# Replacing residues in a nanobody against an arylsulfatase

The target is an arylsulfatase from the Terrabacteria group.

Target sequence: MSTIGFLHTAEVHVATFRALVASLAPGWTDRHVVDPSLLADARAGVPVAQRVRARLGELAGVDVVVCTCSTIGPDAERAGALRGDRPMARAAVSVGGRIAVAYAVESTLEPTTGLLRDEDPSADLVLVPCLEAWECFEAGDLERYHSAIAERLREVDAEVIVLAQPSMAPAAELLPGRLVLSSPRAAVLAATKSG

Starting nanobody, numbered sequentially rather than by an antibody scheme: QVQLQESGGGLVQAGGSLRLSCTASGRTFIIIYMGWFRQAPGKDREFVAAISRNGKYTDNAGSVKGRFTISRDNAKNTVYLQMNSLKPEDTAVYYCAATSTAAFLLEGEINYWGQGTQVTVSS

Here is the predicted structure of the unmutated complex.
Amino acid sequence: MSTIGFLHTAEVHVATFRALVASLAPGWTDRHVVDPSLLADARAGVPVAQRVRARLGELAGVDVVVCTCSTIGPDAERAGALRGDRPMARAAVSVGGRIAVAYAVESTLEPTTGLLRDEDPSADLVLVPCLEAWECFEAGDLERYHSAIAERLREVDAEVIVLAQPSMAPAAELLPGRLVLSSPRAAVLAATKSG
Amino acid sequence: QVQLQESGGGLVQAGGSLRLSCTASGRTFIIIYMGWFRQAPGKDREFVAAISRNGKYTDNAGSVKGRFTISRDNAKNTVYLQMNSLKPEDTAVYYCAATSTAAFLLEGEINYWGQGTQVTVSS
């Protein structure tokens, strides 16, 4: 019996990733650590690396650990966790064209663009801030959150759209005909591939 | 719409080699991963190998690791599976597959399938 551990910065991700593990990796069990203060402090410019390491330590003993938060992803990766958004970034740069990077939280931008540039230093990025949508997410109005994101992206001129935050993933369903990438499914599949 | 056409299957003795090819046509700009699944008689279709569109990222199933190599020629929209040291248990219909997502490992993640090509390894 294999176990996947997750570090989240939003409670909503527990149900999402539990469902994904059940669907995509039957026979795996899942453990979750949620710490919204890591995102809040990172957004305020407060270093969180030591606390990220401590929270990852609560998942010691599992077979693989994934950090699902894009903002703290670099800190989590330095501490030995998998970044949930890396498979998405690899897919995006492999397309070879312009990548629209949609983000709802300003602190996500640098880690996401850094990740894309890490995979392809010459990546052609166009930035699509969806900052006004975040208050819908904080209020729990996910339908409005996703529809606001999709509206910002409907006419964007890019070969591929990257939804930088896992919370954004359902917006892809509102963008039929577009090549839209998100992290949750790919993160679970990459982390749970069997040896 | 994407069409996938396999070629290169056939009969080979154990220990031999074959090279499969898969050429994509149609809306190929939406393809992110291409690769191979196989289905032996009486078994479920299983993942064999995958390669990203830029060729940089590859993966192989454990059962074929070290024996099969996936590669691609982007100018031809073609993916190759070099199969060395073939064993009778490699006998299967090999299917080219493509996805427009960041994932390839599961049959349910596949958006496009080829018709399949038979590989038979005699003992």

All structures and binding changes here are computer predictions, not laboratory measurements.

## 1. Positions 53, 106 and 109

The first design changes the nanobody's arginine 53 to leucine, leucine 106 to asparagine and glutamate 109 to leucine. In CDR2, Arg53 lies against the target's Ser94 and Val95. In CDR3, Leu106 touches target Leu24 and Leu189, and Glu109 forms a salt bridge with Arg185. Computed binding drops steeply, leaving no reliable pose. Losing both a charge pair and a hydrophobic contact may be responsible.

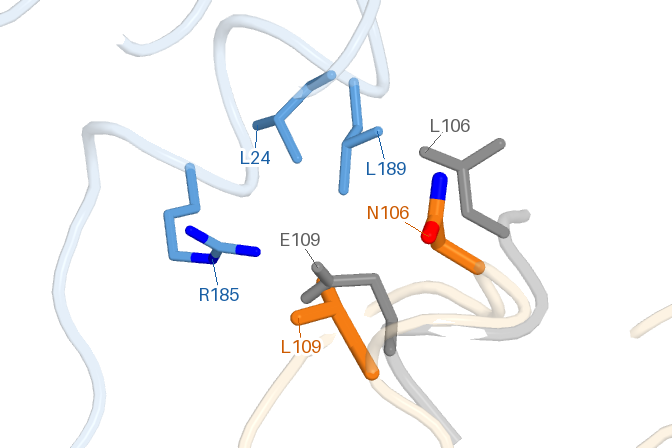
Glutamate 109 to leucine and leucine 106 to asparagine, overlaid on the earlier pose near target Leu24, Arg185 and Leu189, with old side chains gray, new ones orange and target residues blue. The close-ups each come from a single predicted structure, whose polar contacts are dashed; the discussion ignores those that don't recur across predictions.

## 2. Positions 52, 53 and 106

Serine 52, which grazes target Ser94, goes to arginine, alongside arginine 53 to tryptophan and leucine 106 to isoleucine. The combination is predicted to be very damaging, and the model cannot place the nanobody confidently. Two bulky neighbors may crowd the target around Ser94.

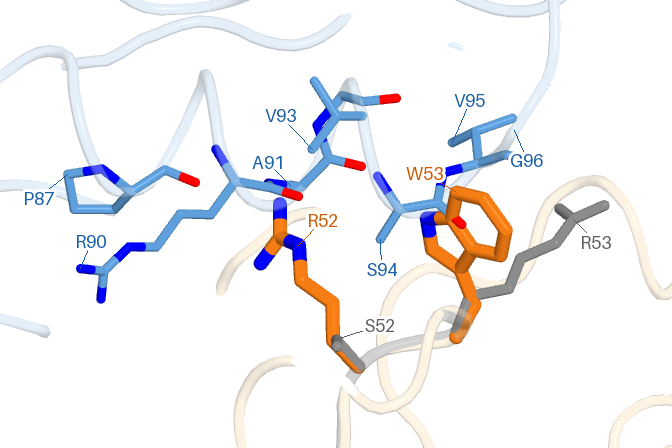
Arginine 53 to tryptophan and serine 52 to arginine, overlaid on the earlier pose near target Arg90 through Gly96.

## 3. Positions 57, 105 and 109

The replacements are tyrosine 57 to glycine, leucine 105 to glutamine and glutamate 109 to serine. Tyr57 rests on target Arg90 and hydrogen-bonds to Glu119, Leu105 touches Lys193, and Glu109 pairs with Arg185. Computed binding goes down. None of the new residues holds a contact, and the nanobody shifts, engaging target residues 176 to 178 through CDR1, which apparently does not compensate.

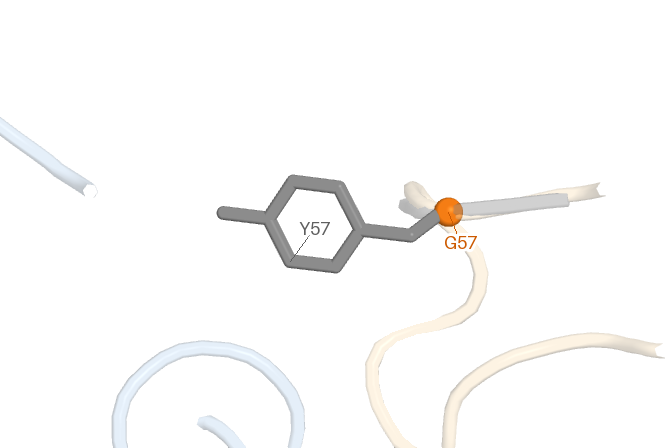
Tyrosine 57 to glycine, with the old binder overlaid on the new pose and no target residue near enough to draw.

## 4. Positions 100 and 101

In CDR3, serine 100 goes to isoleucine and threonine 101 to tryptophan. Both originals skim target Leu181, and Ser100 also skims Leu179. By the model, this design is far less likely to bind. No dependable pose emerges, perhaps because the larger side chains lack room despite their hydrophobic surroundings.

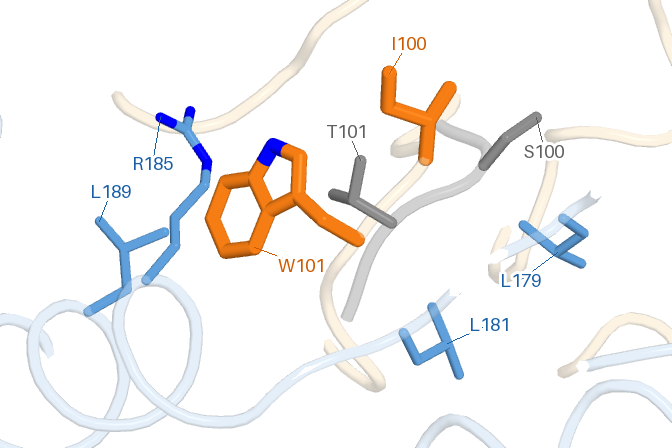
Threonine 101 to tryptophan and serine 100 to isoleucine near target Leu179, Leu181, Arg185 and Leu189.

## 5. Positions 27, 57 and 105

Arginine 27, a CDR1 residue brushing target Gly177, goes to lysine, with tyrosine 57 to leucine and leucine 105 to histidine. The set is computed to be strongly unfavorable. Lys27 and His105 find no stable partner, Leu57 only grazes target Ser94, and other CDR2 contacts disappear. Leucine may be a poor substitute for a flat ring at 57.

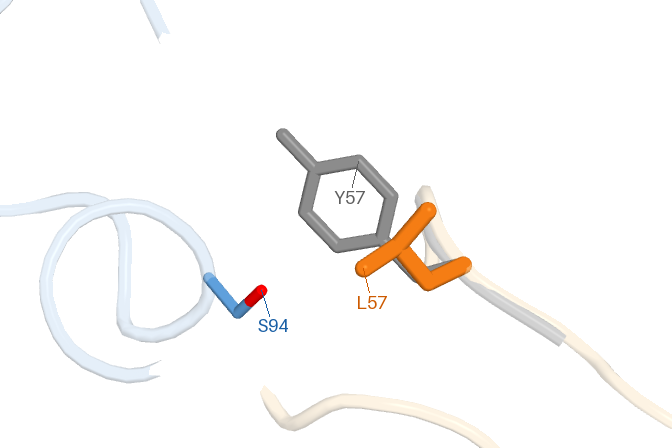
Tyrosine 57 to leucine near target Ser94, with the old binder overlaid on the new pose.

## 6. Positions 29 and 57

This design changes phenylalanine 29, in faint contact with target Leu179, to asparagine, and tyrosine 57, the partner of target Arg90 and Glu119, to phenylalanine. Computed binding goes up, making this the running best.

Asn29 remains peripheral, while Phe57 settles against target Val93 and Ser94. The nanobody's Tyr33 and Ser52 also close on Ser94, and Arg53 pairs with target Glu159, although links to Glu119 and Lys193 vanish. Removing the hydroxyl plausibly lets the ring reseat, but the two replacements cannot be judged separately.

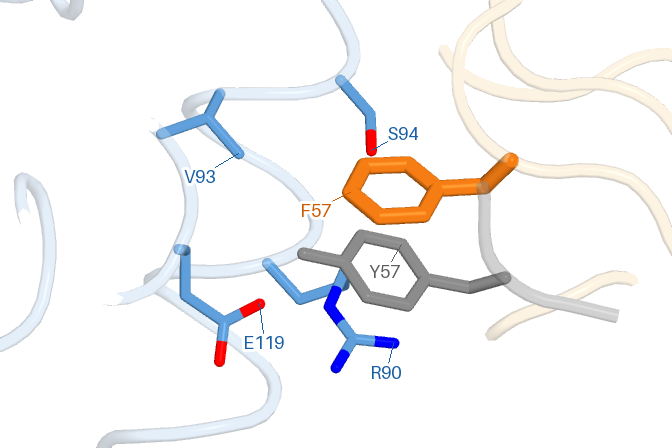
Tyrosine 57 to phenylalanine near target Arg90, Val93, Ser94 and Glu119.

## 7. Positions 27, 53 and 101

Next come arginine 27 to serine, arginine 53 to tyrosine and threonine 101 to tyrosine. Arg53 now contacts target Val95 and Glu159, while the other two lightly touch Gly177 and Leu181, respectively. Computed binding falls sharply. Tyr101 reaches target Arg185 and Leu189, but Ser27 has no partner, Tyr53 makes only glancing contact, and the nanobody's Ile32 leaves Val95. The added rings may disturb the existing fit.

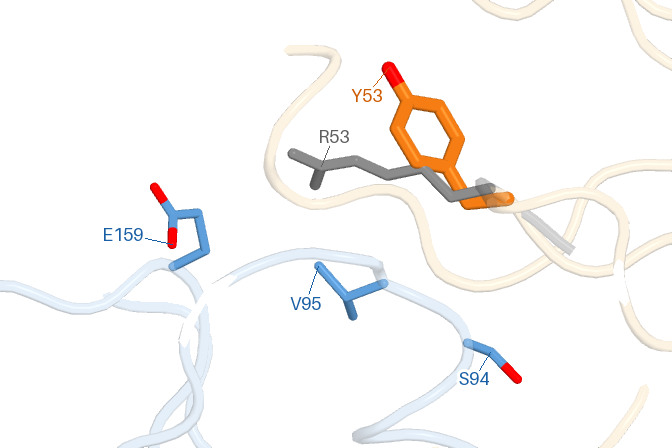
Arginine 53 to tyrosine near target Ser94, Val95 and Glu159.

## 8. Positions 30, 53 and 56

Isoleucine 30, at the edge of target Leu179, goes to arginine, with arginine 53 to glycine and lysine 56 to asparagine. Lys56 starts in a salt bridge with target Asp120. The design is predicted to be damaging. Arg30 lies along Leu179 and hydrogen-bonds to the target's Gly177 backbone, but both CDR2 salt bridges go and packing around Ser94 loosens, probably outweighing that gain.

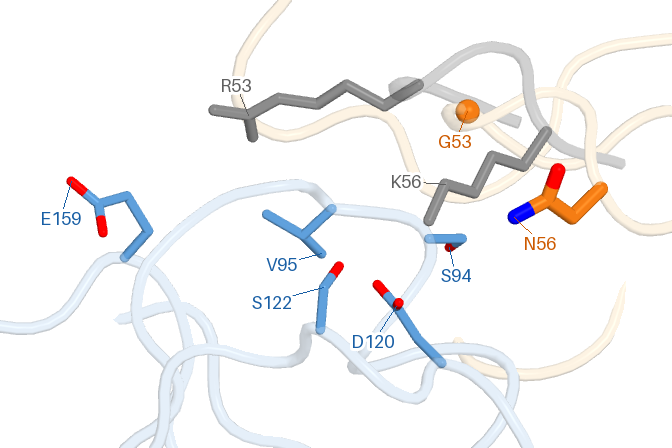
Arginine 53 to glycine and lysine 56 to asparagine near target Ser94, Val95, Asp120, Ser122 and Glu159.

## 9. Positions 53, 54 and 57

Three replacements fall in CDR2: arginine 53 to isoleucine, asparagine 54 to phenylalanine and phenylalanine 57 to leucine. Asn54 hydrogen-bonds to the backbone of target Val93 and Ser94, residues that Phe57 also covers. The model finds binding much less likely and offers no trustworthy pose. Phenylalanine lacks asparagine's polar group, which may matter beside an exposed backbone.

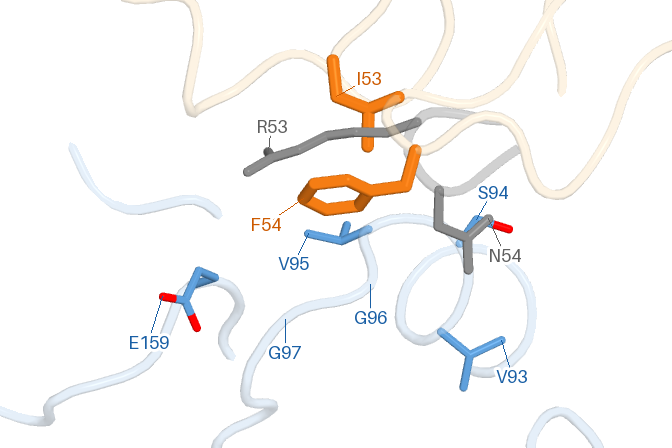
Asparagine 54 to phenylalanine and arginine 53 to isoleucine near target Val93 through Gly97 and Glu159.

## 10. Positions 27, 33 and 106

Here the replacements are arginine 27 to threonine, tyrosine 33 to arginine and leucine 106 to valine. Tyr33 presses on target Ala91 and Ser94, and Leu106 now touches Lys193. The result is computed to be highly unfavorable. Val106 keeps its contact, but Thr27 and Arg33 have none that lasts. A positive charge at 33 may be ill suited to the neighborhood of target Arg90.

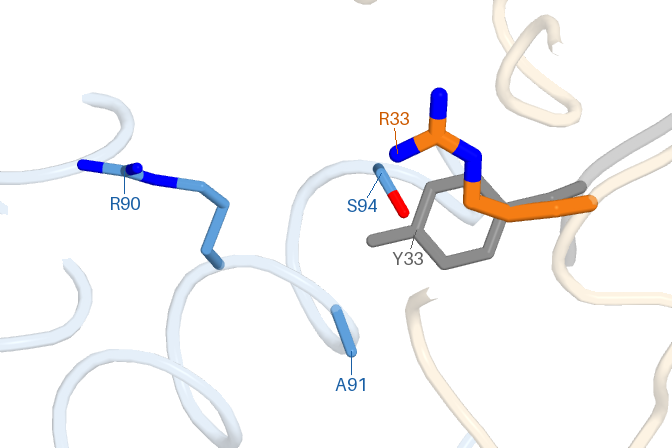
Tyrosine 33 to arginine near target Arg90, Ala91 and Ser94.

## 11. Positions 32, 33 and 53

Isoleucine 32 goes to lysine, tyrosine 33 to phenylalanine and arginine 53 to serine. Ile32 nestles among the target's Ala91, Val95, Leu179 and Leu181. Computed binding plunges, with no convincing pose. Putting a charge into that hydrophobic cluster is the likeliest cause.

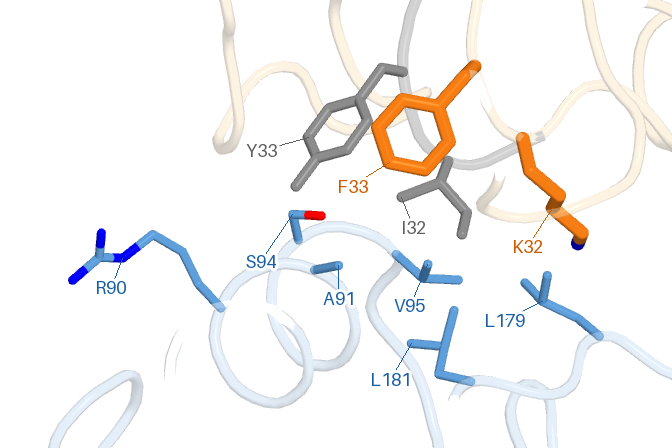
Isoleucine 32 to lysine and tyrosine 33 to phenylalanine near target Ala91, Ser94, Val95, Leu179 and Leu181.

## 12. Positions 29 and 30

This design returns asparagine 29 to phenylalanine and changes isoleucine 30 to leucine. Both outgoing residues just brush target Leu179. By the model, it is less likely to bind. The newcomers only skim target Gly177 and Leu179, and the nanobody's Arg53 loses its salt bridge. These contacts offer no clear explanation.

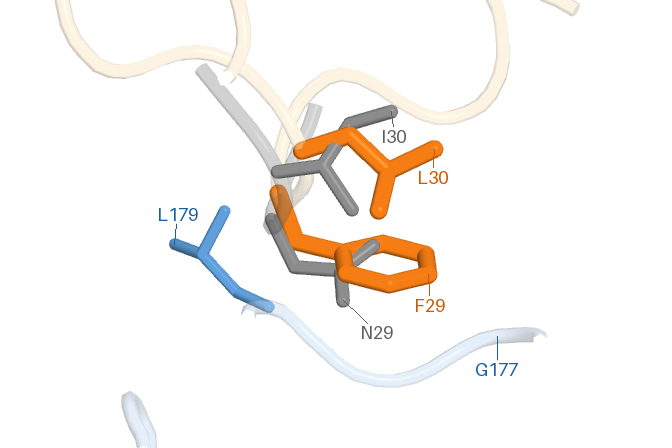
Asparagine 29 to phenylalanine and isoleucine 30 to leucine near target Gly177 and Leu179.

## 13. Positions 32 and 53

Isoleucine 32 to glycine accompanies arginine 53 to alanine, altering two residues that contact target Val95. The pair is predicted to be severely damaging, and the pose becomes uncertain. Glycine presumably leaves the hydrophobic cluster unfilled.

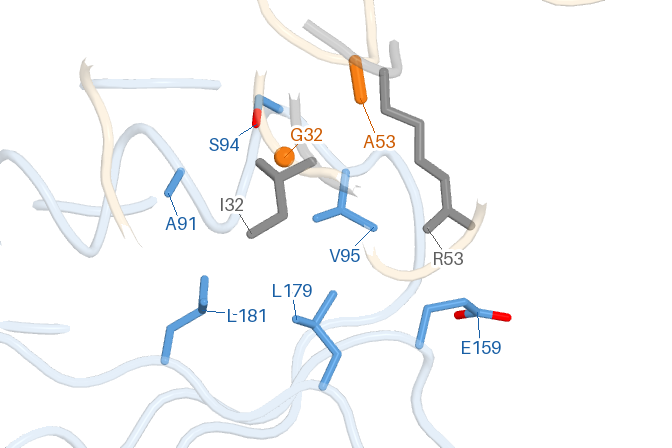
Isoleucine 32 to glycine and arginine 53 to alanine near target Ala91, Val95, Glu159, Leu179 and Leu181.

## 14. Positions 54, 106 and 109

The replacements are asparagine 54 to arginine, leucine 106 to glutamine and glutamate 109 to glutamine. The originals contact target Val93 through Gly96, Lys193 and Arg185, respectively. Computed binding goes down a long way. Arg54 gains a salt bridge to target Asp120 and Gln106 a hydrogen bond to the Leu189 backbone. However, Gln109 offers Arg185 only a neutral hydrogen bond, and positions 33, 52 and 54 lose some hold on Ser94, which may cost more.

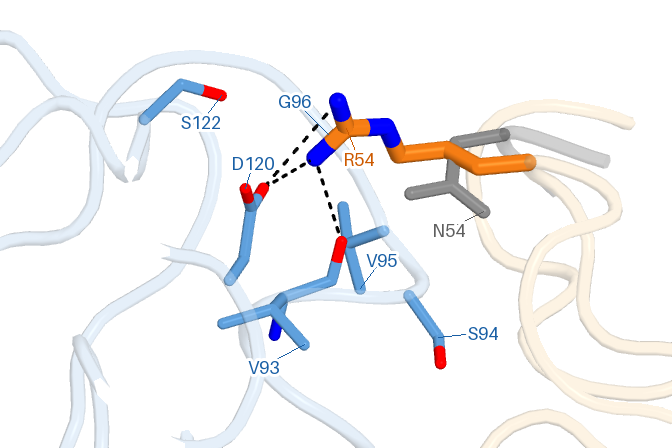
Asparagine 54 to arginine near target Val93 through Gly96, Asp120 and Ser122.

## 15. Positions 30 and 52

Isoleucine 30, still barely reaching target Leu179, goes to methionine, and serine 52, against target Ser94, goes to proline. The pair is predicted to be advantageous and becomes the running best. Met30 lies across target Arg178 and Leu179, while Pro52 keeps the Ser94 contact. Methionine's longer, flexible chain may close a gap, though proline could also contribute.

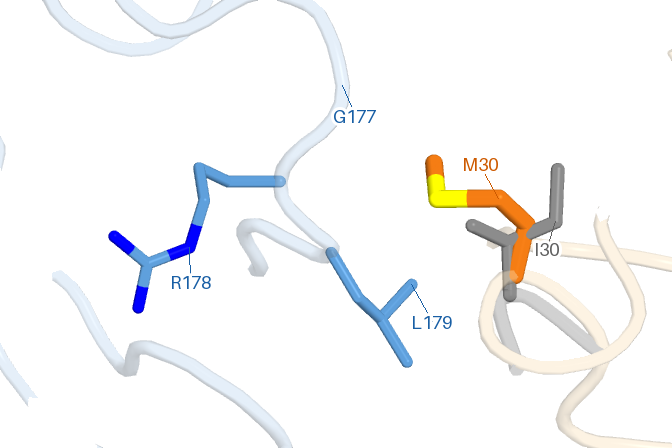
Isoleucine 30 to methionine near target Gly177, Arg178 and Leu179.

## 16. Positions 102 and 106

Alanine 102 goes to arginine and leucine 106 to valine. Ala102 loosely faces the target's Pro87, Met88, Ala91, Leu181 and Ala186, and Leu106 rests on Leu189 and Lys193. The model rates this design far less likely to bind. Arg102 sits near target Arg185, suggesting charge repulsion, and the shorter Val106 loses contact.

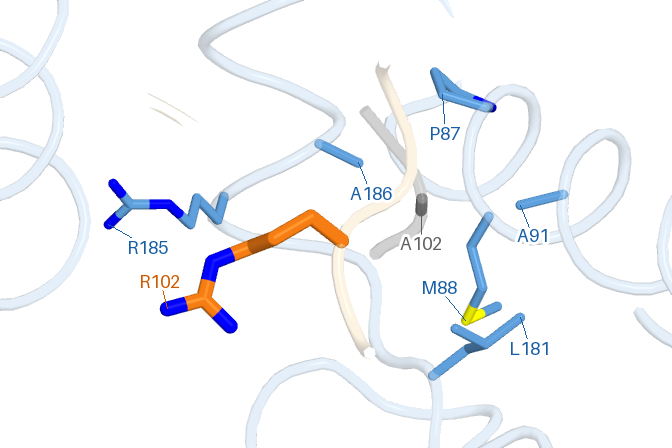
Alanine 102 to arginine near target Pro87, Met88, Ala91, Leu181, Arg185 and Ala186.

## 17. Positions 52, 53 and 102

This design returns proline 52 to serine and changes arginine 53 to serine and alanine 102 to leucine. Pro52 touches target Ser94, Arg53 touches Val95 and bonds to Ser94 backbone to backbone, and Ala102 faces its loose hydrophobic hollow. Computed binding rises, giving a new running best.

Leu102 meets target Ala186 and Leu189, probably filling space that alanine leaves open. Both serines keep their contacts with Ser94, and Lys56 gains a hydrogen bond to target Ser122. Arginine is evidently dispensable at 53 here, although no replacement is tested alone.

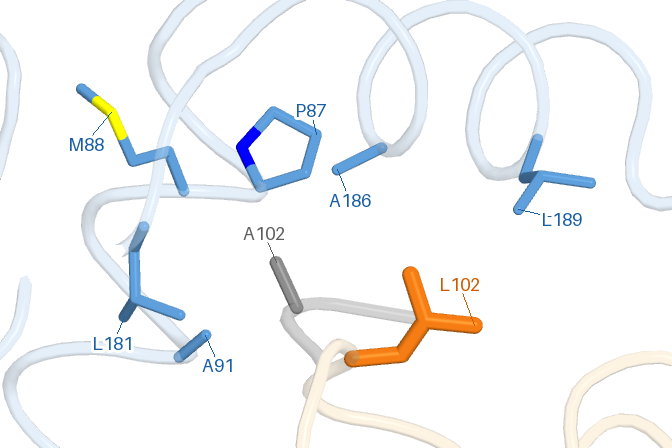
Alanine 102 to leucine near target Pro87, Met88, Ala91, Leu181, Ala186 and Leu189.

## What the predictions favor

Design 17 is the best overall, with a confidently modelled interface and far better computed binding than the start. It carries forward Asn29, Met30, Ser53, Phe57 and Leu102.

Final sequence: QVQLQESGGGLVQAGGSLRLSCTASGRTNMIIYMGWFRQAPGKDREFVAAISSNGKFTDNAGSVKGRFTISRDNAKNTVYLQMNSLKPEDTAVYYCAATSTLAFLLEGEINYWGQGTQVTVSS

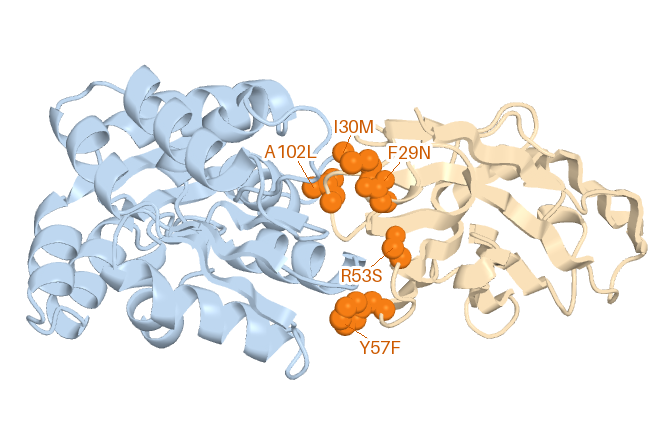
The final complex, with the target pale blue, the nanobody pale orange and side chains that differ from the start as orange spheres.

The predictions favor hydrophobic side chains of moderate size: Ile32 among target Ala91, Val95, Leu179 and Leu181, Met30 over Arg178 and Leu179, and Leu102 against Ala186 and Leu189. The nanobody's Phe104 and Leu106 also cover Leu189.

Around target Ser94, they favor aromatic rings at nanobody positions 33 and 57, a small residue at 52, and backbone hydrogen bonds from Ser53 and Asn54. Complementary charges complete the interface, Lys56 with target Asp120 and Glu109 with target Arg185.

The changes to avoid, each inferred from combined replacements, are positive charge at 32, 33 or 102, glycine at 32, large rings at 53, 54 or 101, leucine or glycine at 57, and loss of the negative charge at 109.